# Designing a minibinder for ArsR

The target is the regulatory protein ArsR from Actinomycetota.

Target sequence: MAADLVFGALADPVRREILTILAEHDECSAGEVAKRVRSVGRSAVSTHLKVLKLAGLVVERKEGRFRYYSLDSAGPVREVLGFLHDLFQTSLDDLKSSAEARTRARKADTHGHHESDESRRVS

Starting binder: QEEEEEEEEEEIERFIERLKKFYIELQDLYKRVDPNSSERKRILELLKKVEIILDFLSDGGRKVFREIFFRRR

Structure prediction before any mutation:
Amino acid sequence: MAADLVFGALADPVRREILTILAEHDECSAGEVAKRVRSVGRSAVSTHLKVLKLAGLVVERKEGRFRYYSLDSAGPVREVLGFLHDLFQTSLDDLKSSAEARTRARKADTHGHHESDESRRVS
Amino acid sequence: QEEEEEEEEEEIERFIERLKKFYIELQDLYKRVDPNSSERKRILELLKKVEIILDFLSDGGRKVFREIFFRRR
């Protein structure tokens, strides 16, 4: 799922640093990224950029033998972040409702014959 | 321009605060659900995802979020 690729890409601090560099510098070649990243060599930067591109977080532009990278603001990345926020909220509501329904069902099953041994659940 | 950046930063802060609240509510719900339930597994997956986003936003990702979310091109 596309959202899972985004989460996987953002879990790595080097990839987060690369995204920050691209936010500050508009468009960079892999070499320009490598000069600004503190911790990894050029070949590792290229691998990270491929992961970011696959996740839809960066766009690659080829010009001859050079490749340039920028943040992907034209695709669904903006909508993915907004969608994730809404998904988290909807999921929480669903989980709360499911837990409440289970508690109510257990009370209903035992209500007619049980002494009140779990009175906190009688609502 | 300065007012627009302040409004964008305020919206980012509201988003972060909602995520923090969501995280706390997930942790609270995690404590209350049956350990063997499918809800437990789903809550854990959501906790991990929210943690990744919160780490990103605290690790300089605010600039990235602003560029992607509020870009005016």
């Amino acid at each position: 799922m596309a959202a899972d690729l985004v989460f996987g890409a953002l879990a790595d601090p080097v990839r987060r640093e690369i995204l920050t560099i691209l936010a500050e510098h508009d468009e960079c070649s892999a070499g320009e990224v490598a000069k600004r990243v503190r911790s990894v060599g050029r070949s590792a930067v290229s691998t990270h950029l491929k992961v970011l591109k696959l996740a839809g977080l960066v766009v690659e532009r080829k010009e001859g033998r050079f490749r340039y990278y920028s943040l992907d603001s034209a695709g669904p990345v903006r909508e993915v972040l907004g969608f994730l926020h809404d998904l988290f909220q909807t999921s929480l509501d669903d989980l709360k409702s499911s837990a409440e329904a289970r508690t109510r069902a257990r009370k209903a099953d035992t209500h007619g014959h049980h002494e009140s041994d779990e009175s906190r659940r009688v609502s | 321009q300065e007012e627009e950046e302040e409004e964008e930063e305020e919206e980012i802060e509201r988003f972060i605060e909602r995520l923090k609240k969501f995280y706390i509510e997930l942790q609270d719900l995690y404590k209350r659900v049956d350990p063997n339930s499918s809800e437990r597994k789903r809550i854990l997956e959501l906790l991990k995802k929210v943690e990744i986003i919160l780490d990103f936003l605290s690790d300089g990702g605010r600039k990235v979020f602003r560029e992607i979310f509020f870009r005016r091109r």

Every structure and binding outcome here is computed rather than measured.

## Glutamate 25 to leucine, glutamate 39 to aspartate, valine 50 to leucine, aspartate 59 to tyrosine

Per the prediction, these binder swaps appear to compromise binding, so the starting design remains the parent. In it, Glu25 and Asp59 form salt bridges with target Lys96 and Arg16. Removing those charges may hurt, but the candidate has no reliable pose to inspect.

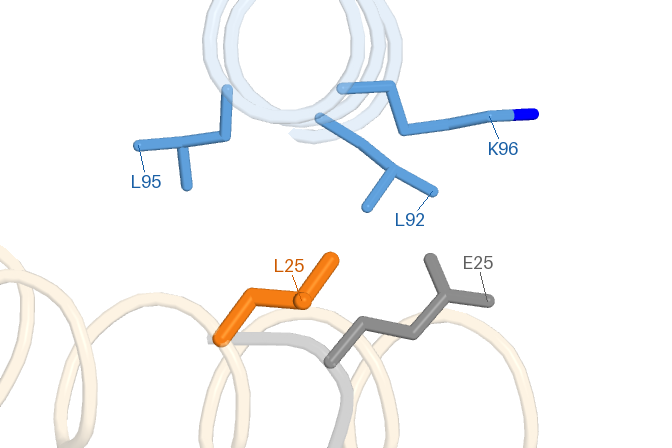
Glutamate 25 to leucine, with the old side chain gray, the new one orange, and target Leu92, Leu95 and Lys96 blue. In every panel, a dashed line is a polar contact in that particular model; the discussion ignores those that don't recur across predictions.

## Serine 37 to leucine, lysine 49 to threonine, isoleucine 52 to phenylalanine, isoleucine 53 to arginine

I read this candidate as a predicted loss, and the parent stays. The parent's Lys49, Ile52 and Ile53 all touch target Phe7, and Lys49 pairs with target Asp4. The new pose is uncertain, but removing that pair and putting charge on a hydrophobic patch are plausible costs.

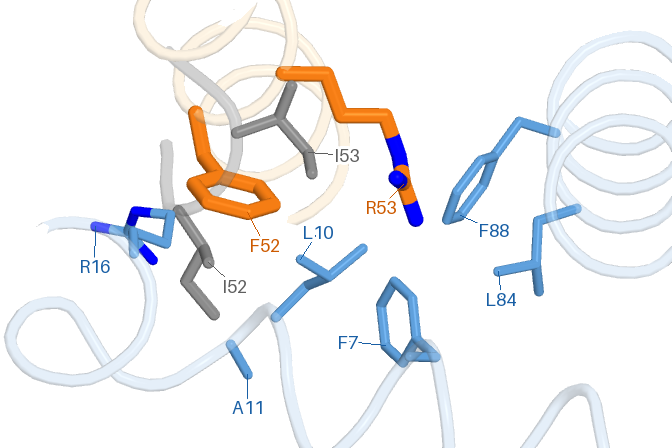
Isoleucine 52 to phenylalanine and isoleucine 53 to arginine, near target Phe7, Leu10 and Ala11.

## Phenylalanine 22 to methionine, serine 37 to tryptophan, glutamate 39 to tryptophan, arginine 73 to asparagine

As modelled, these swaps likely leave complex formation about unchanged, and none is kept. Both tryptophans reach target Leu95, perhaps offsetting a lost hydrogen bond to target Ser98 and salt bridge to target Asp26.

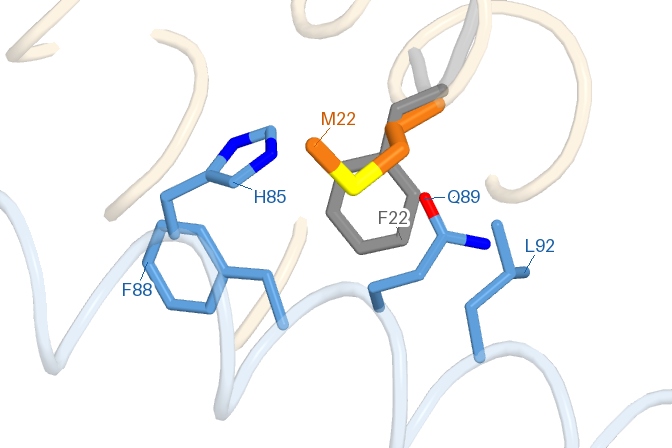
Phenylalanine 22 to methionine, near target Phe88 and Leu92.

## Glutamate 10 to lysine, glutamate 13 to aspartate, phenylalanine 22 to arginine, glutamate 67 to asparagine

In predicted binding, this candidate improves on the parent and replaces it. Arg22 still lies against target Phe88 and Leu92, as its long hydrocarbon stem permits, while binder positions 10 and 13 make no lasting contact. The pose shifts and salt bridges to target Lys96 and Arg102 disappear, so the contacts do not explain the gain.

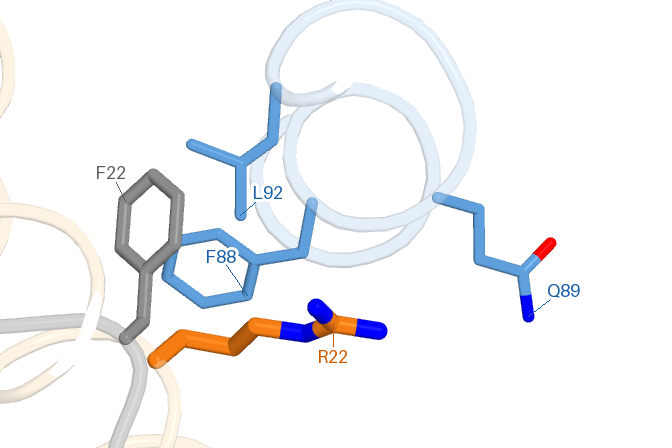
Phenylalanine 22 to arginine, near target Phe88, Gln89 and Leu92.

## Phenylalanine 15 to leucine, asparagine 36 to glycine, isoleucine 53 to leucine

These swaps appear to boost computed binding and are carried forward. Leu15 meets target Leu84 and Phe88, where phenylalanine had no stable contact. Leu53 keeps target Phe7 and adds Phe83. Gly36 stays off the interface, so a better hydrophobic fit is a reasonable explanation.

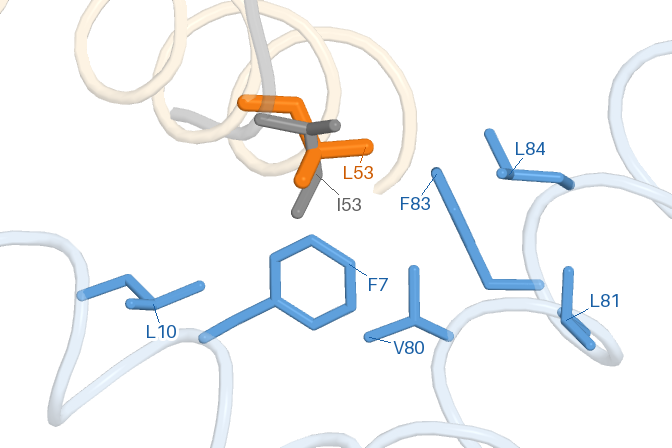
Isoleucine 53 to leucine, near target Phe7, Phe83 and Leu84.

## Aspartate 34 to proline, asparagine 67 to histidine

I see this pair as a non-event for predicted binding, and the parent stands. In the binder's loop, Pro34 trades a salt bridge with target Arg106 for packing against it. His67 rests on target Leu71, as asparagine did.

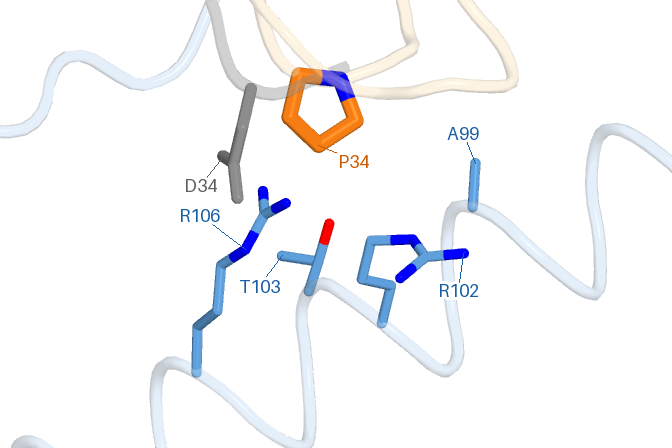
Aspartate 34 to proline, near target Arg102 and Arg106.

## Leucine 46 to phenylalanine, isoleucine 68 to leucine

These swaps are predicted to favor complex formation, giving a new parent. On the binder's second helix, Leu46 touched only target Phe83, whereas the broader ring also covers Asp86, Leu87 and Thr90. Binder Arg42 gains a hydrogen bond to that threonine, and Leu68 stays against target Ser73. The ring may drive the gain, though neither swap is tested alone.

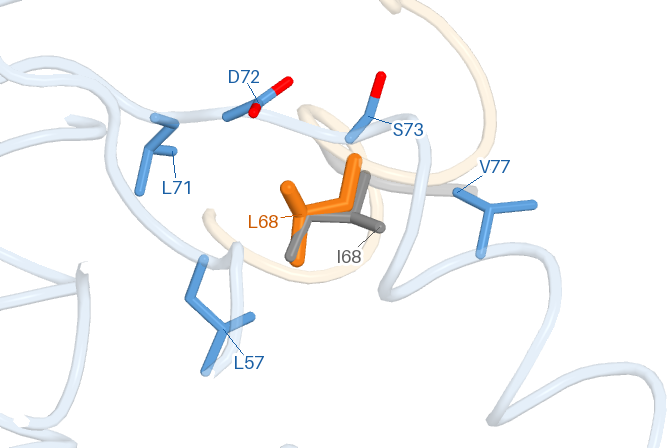
Isoleucine 68 to leucine, near target Leu71, Ser73 and Val77.

## Arginine 22 to leucine, phenylalanine 46 to methionine, lysine 63 to histidine, leucine 68 to phenylalanine

For modelled binding, this is a large step backward, and it is dropped. Leu22 cannot make arginine's hydrogen bonds to the target backbone at Leu87 and Thr90. Met46 leaves target Phe83, and His63 only grazes target Ala23 and Glu24. Wider packing by Phe68 apparently cannot compensate.

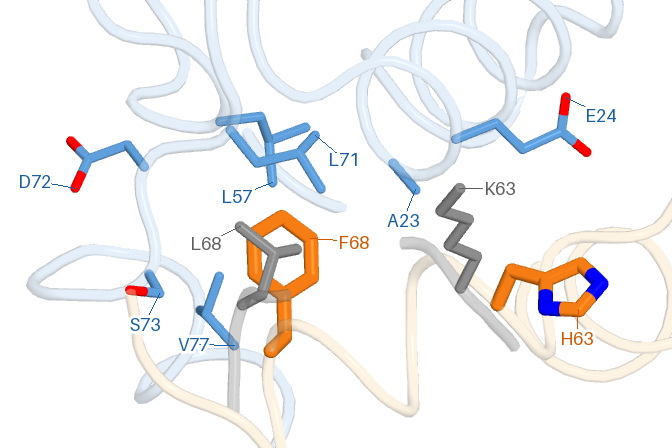
Leucine 68 to phenylalanine and lysine 63 to histidine, near target Ala23, Glu24, Leu71 and Ser73.

## Leucine 15 to valine, phenylalanine 46 to histidine, phenylalanine 56 to histidine, arginine 72 to glycine

By the computation, these swaps appear to compromise binding severely, and the parent stays. The shorter Val15 loses target Leu84 and hardly reaches Phe88. His46 retains only target Phe83, and His56 gives up target Leu10. Smaller or more polar side chains probably cover these hydrophobic patches poorly.

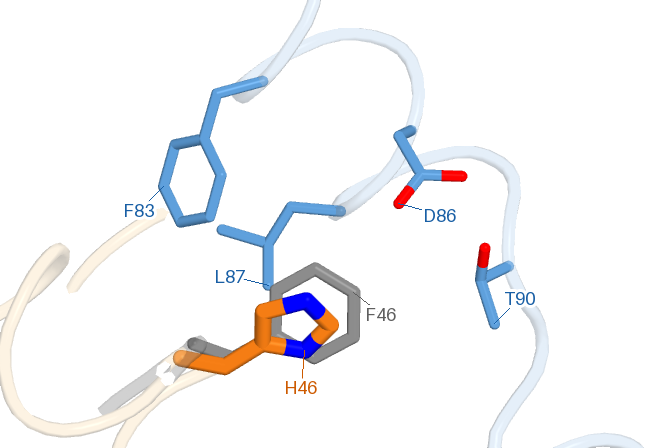
Phenylalanine 46 to histidine, near target Phe83, Asp86, Leu87 and Thr90.

## Leucine 26 to valine, lysine 49 to isoleucine, phenylalanine 56 to arginine, phenylalanine 69 to glutamine

I take this as a large predicted loss, and nothing is kept. The candidate cannot be placed with confidence, so the parent supplies the clues. Ile49 cannot pair with target Asp4, Arg56 would face the like charge of target Arg16, and Gln69 would bring polarity to target Val77, Val80 and Leu81.

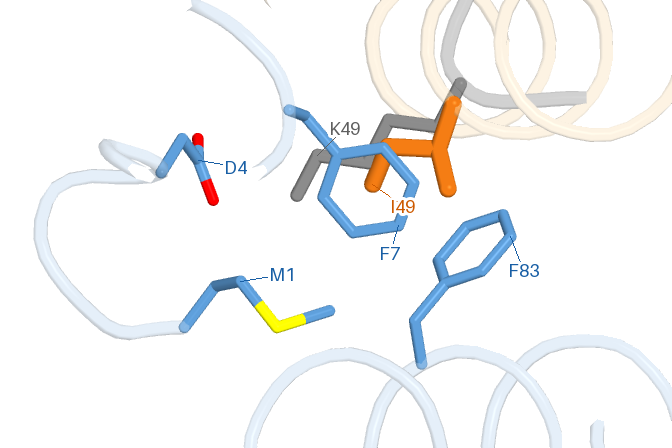
Lysine 49 to isoleucine, overlaid on the parent's pose near target Asp4, Phe7 and Phe83.

## Arginine 32 to glutamine, phenylalanine 56 to leucine, aspartate 59 to glutamate, phenylalanine 69 to valine

This candidate is expected to favor complex formation and becomes the parent. Arg32 sat near the positive target Lys96, and Gln32 replaces that probable repulsion with a hydrogen bond. Glu59 preserves the salt bridge to target Arg16. Leu56 and Val69 touch less than the rings did, keeping target Arg16 and Leu81 respectively, so charge relief may matter more than bulk here.

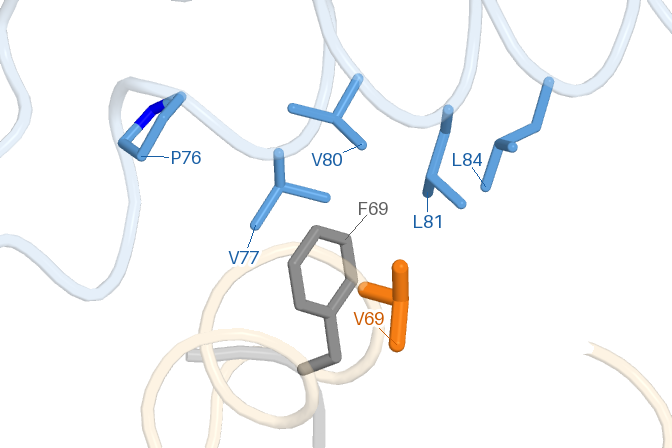
Phenylalanine 69 to valine, near target Val77, Val80 and Leu81.

## Glutamate 25 to lysine, leucine 26 to isoleucine, leucine 53 to alanine

In predicted binding, this candidate falls far behind the parent and is discarded. No dependable pose emerges. Alanine is probably too short to fill leucine's place against target Phe7 and Phe83, though the charge reversal beside target Leu92 could also contribute.

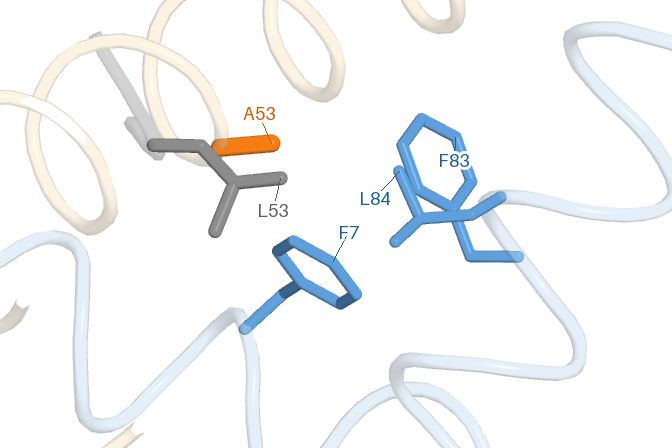
Leucine 53 to alanine, overlaid on the parent's pose near target Phe7, Phe83 and Leu84.

## Glutamate 39 to glutamine, valine 50 to isoleucine

Per the prediction, this pair appears neutral, and the parent remains. Gln39 loses the salt bridge to target Arg102 but still hydrogen-bonds to target Ser98, suggesting that the charge is dispensable. Ile50 touches target Phe83 and Leu87, as valine does.

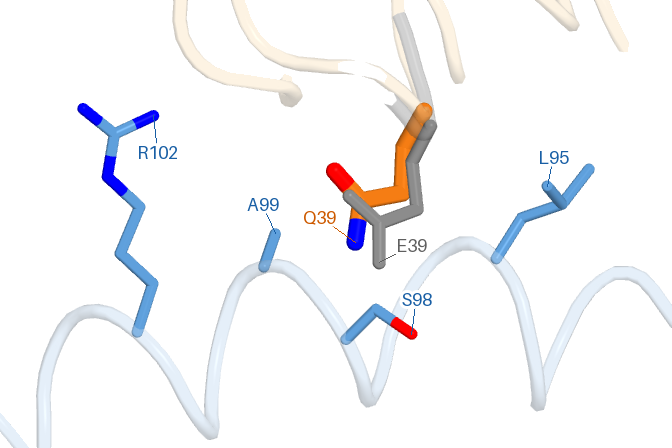
Glutamate 39 to glutamine, near target Ser98 and Arg102.

## Leucine 29 to valine, glutamate 39 to glutamine

To my eye, these swaps make little difference to computed binding, and neither is retained. Val29 loses target Leu95 while binder Ile43 picks it up, perhaps compensating. Gln39 merely rests against target Ser98, so even that hydrogen bond seems optional.

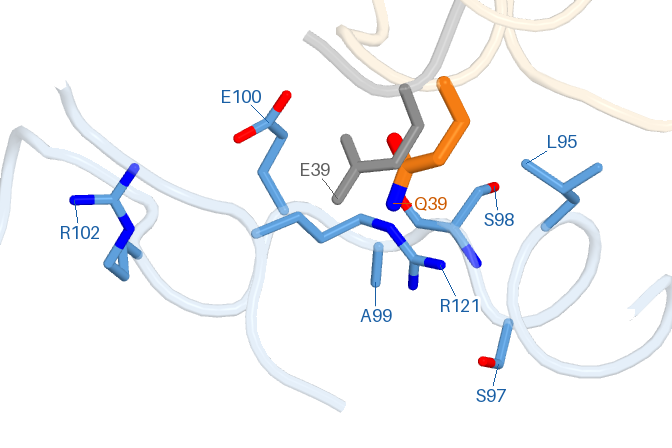
Glutamate 39 to glutamine, near target Leu95, Ser98, Ala99 and Arg102.

## Leucine 29 to isoleucine, isoleucine 43 to lysine, valine 50 to isoleucine, leucine 56 to glutamate

As modelled, these swaps strongly disfavor complex formation, and the parent stays. The pose is unresolved. Since Ile50 was tolerated earlier, suspicion falls mainly on the new charges: Lys43 near target Leu95, and Glu56 near target Leu10, despite the prospect of pairing with target Arg16.

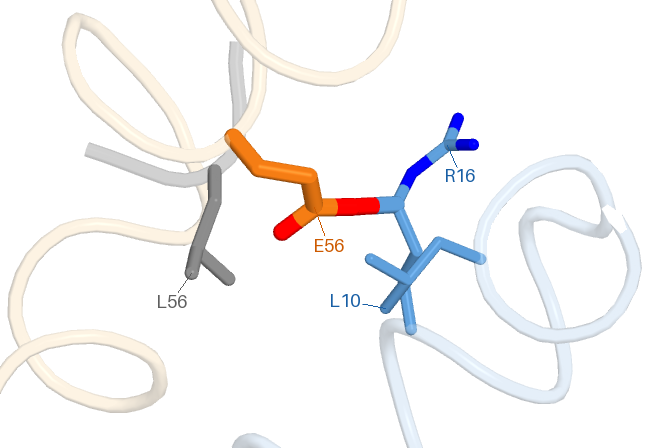
Leucine 56 to glutamate, near target Leu10 and Arg16.

## Glutamine 32 to lysine, glycine 36 to asparagine, phenylalanine 46 to glutamine, arginine 71 to lysine

In expected binding, this is a step back from the parent and is set aside. Lys32 forfeits the hydrogen bond to target Lys96. Gln46 keeps target Phe83 and Leu87 but loses Asp86 and Thr90, and binder Arg22 and Glu25 slip off target Leu92. Any of these losses could contribute.

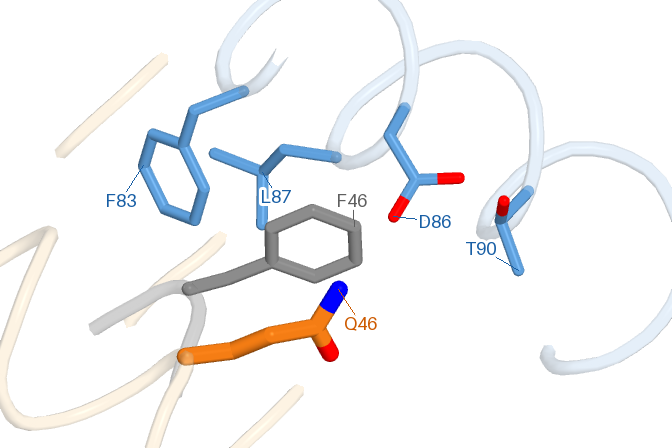
Phenylalanine 46 to glutamine, near target Phe83, Asp86, Leu87 and Thr90.

## Leucine 19 to phenylalanine, arginine 22 to tyrosine, glutamate 25 to methionine, leucine 29 to glutamate

These first-helix swaps appear to weaken predicted binding and are not kept. The pose shifts, with Tyr22 hydrogen-bonding to target His85 in place of arginine's backbone partners. Glu29 loses target Leu92 and Lys96, and binder Leu15 loses its packing, suggesting that the helix sits less well.

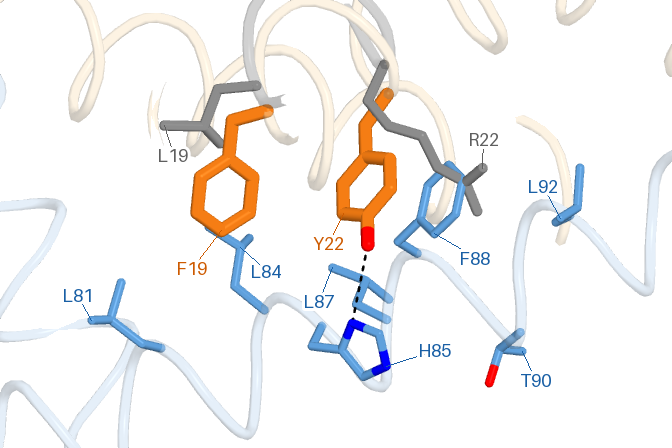
Arginine 22 to tyrosine and leucine 19 to phenylalanine, near target Leu84, His85 and Phe88.

## The resulting design

The best design is the parent that acquires Gln32, Leu56, Glu59 and Val69, on top of Lys10, Asp13, Leu15, Arg22, Gly36, Phe46, Leu53, Asn67 and Leu68. It is predicted to bind far better than the start, with a confidently modelled interface.

Final binder: QEEEEEEEEKEIDRLIERLKKRYIELQDLYKQVDPGSSERKRILEFLKKVEILLDLLSEGGRKVFRNLVFRRR

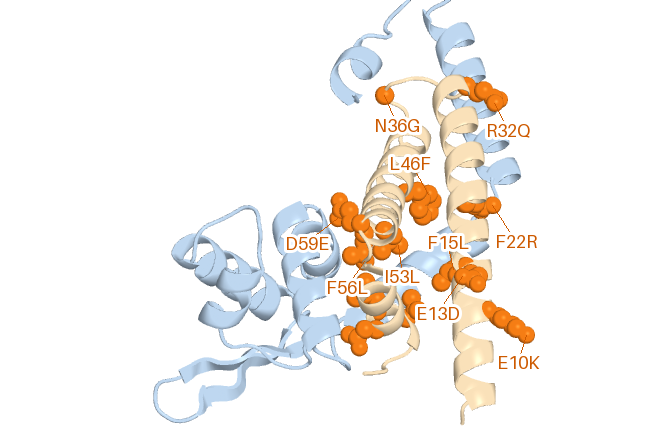
The final complex, with the target pale blue, the binder pale orange and side chains that differ from the start as orange spheres.

## What ArsR wants from a binder

The predictions favor hydrophobic coverage of target Phe7, Phe83, Leu87 and Phe88. The binder supplies it with an aromatic ring at 46, leucines at 15, 19 and 53, isoleucine at 52, and valine or isoleucine at 50. Leucine or phenylalanine suits binder position 56.

Around that core, they favor Arg22 bonding to the target backbone, neutral Gln32 beside target Lys96, Lys49 opposite target Asp4, and an acid at 59 opposite target Arg16. The salt bridges from binder positions 34 and 39 seem expendable.

Candidates fare worse in the predictions when they shrink Leu15 or Leu53, replace Phe46 or Arg22, or put charge at binder positions 29, 43, 53 or 56. Because the swaps always come in groups, each preference remains an inference.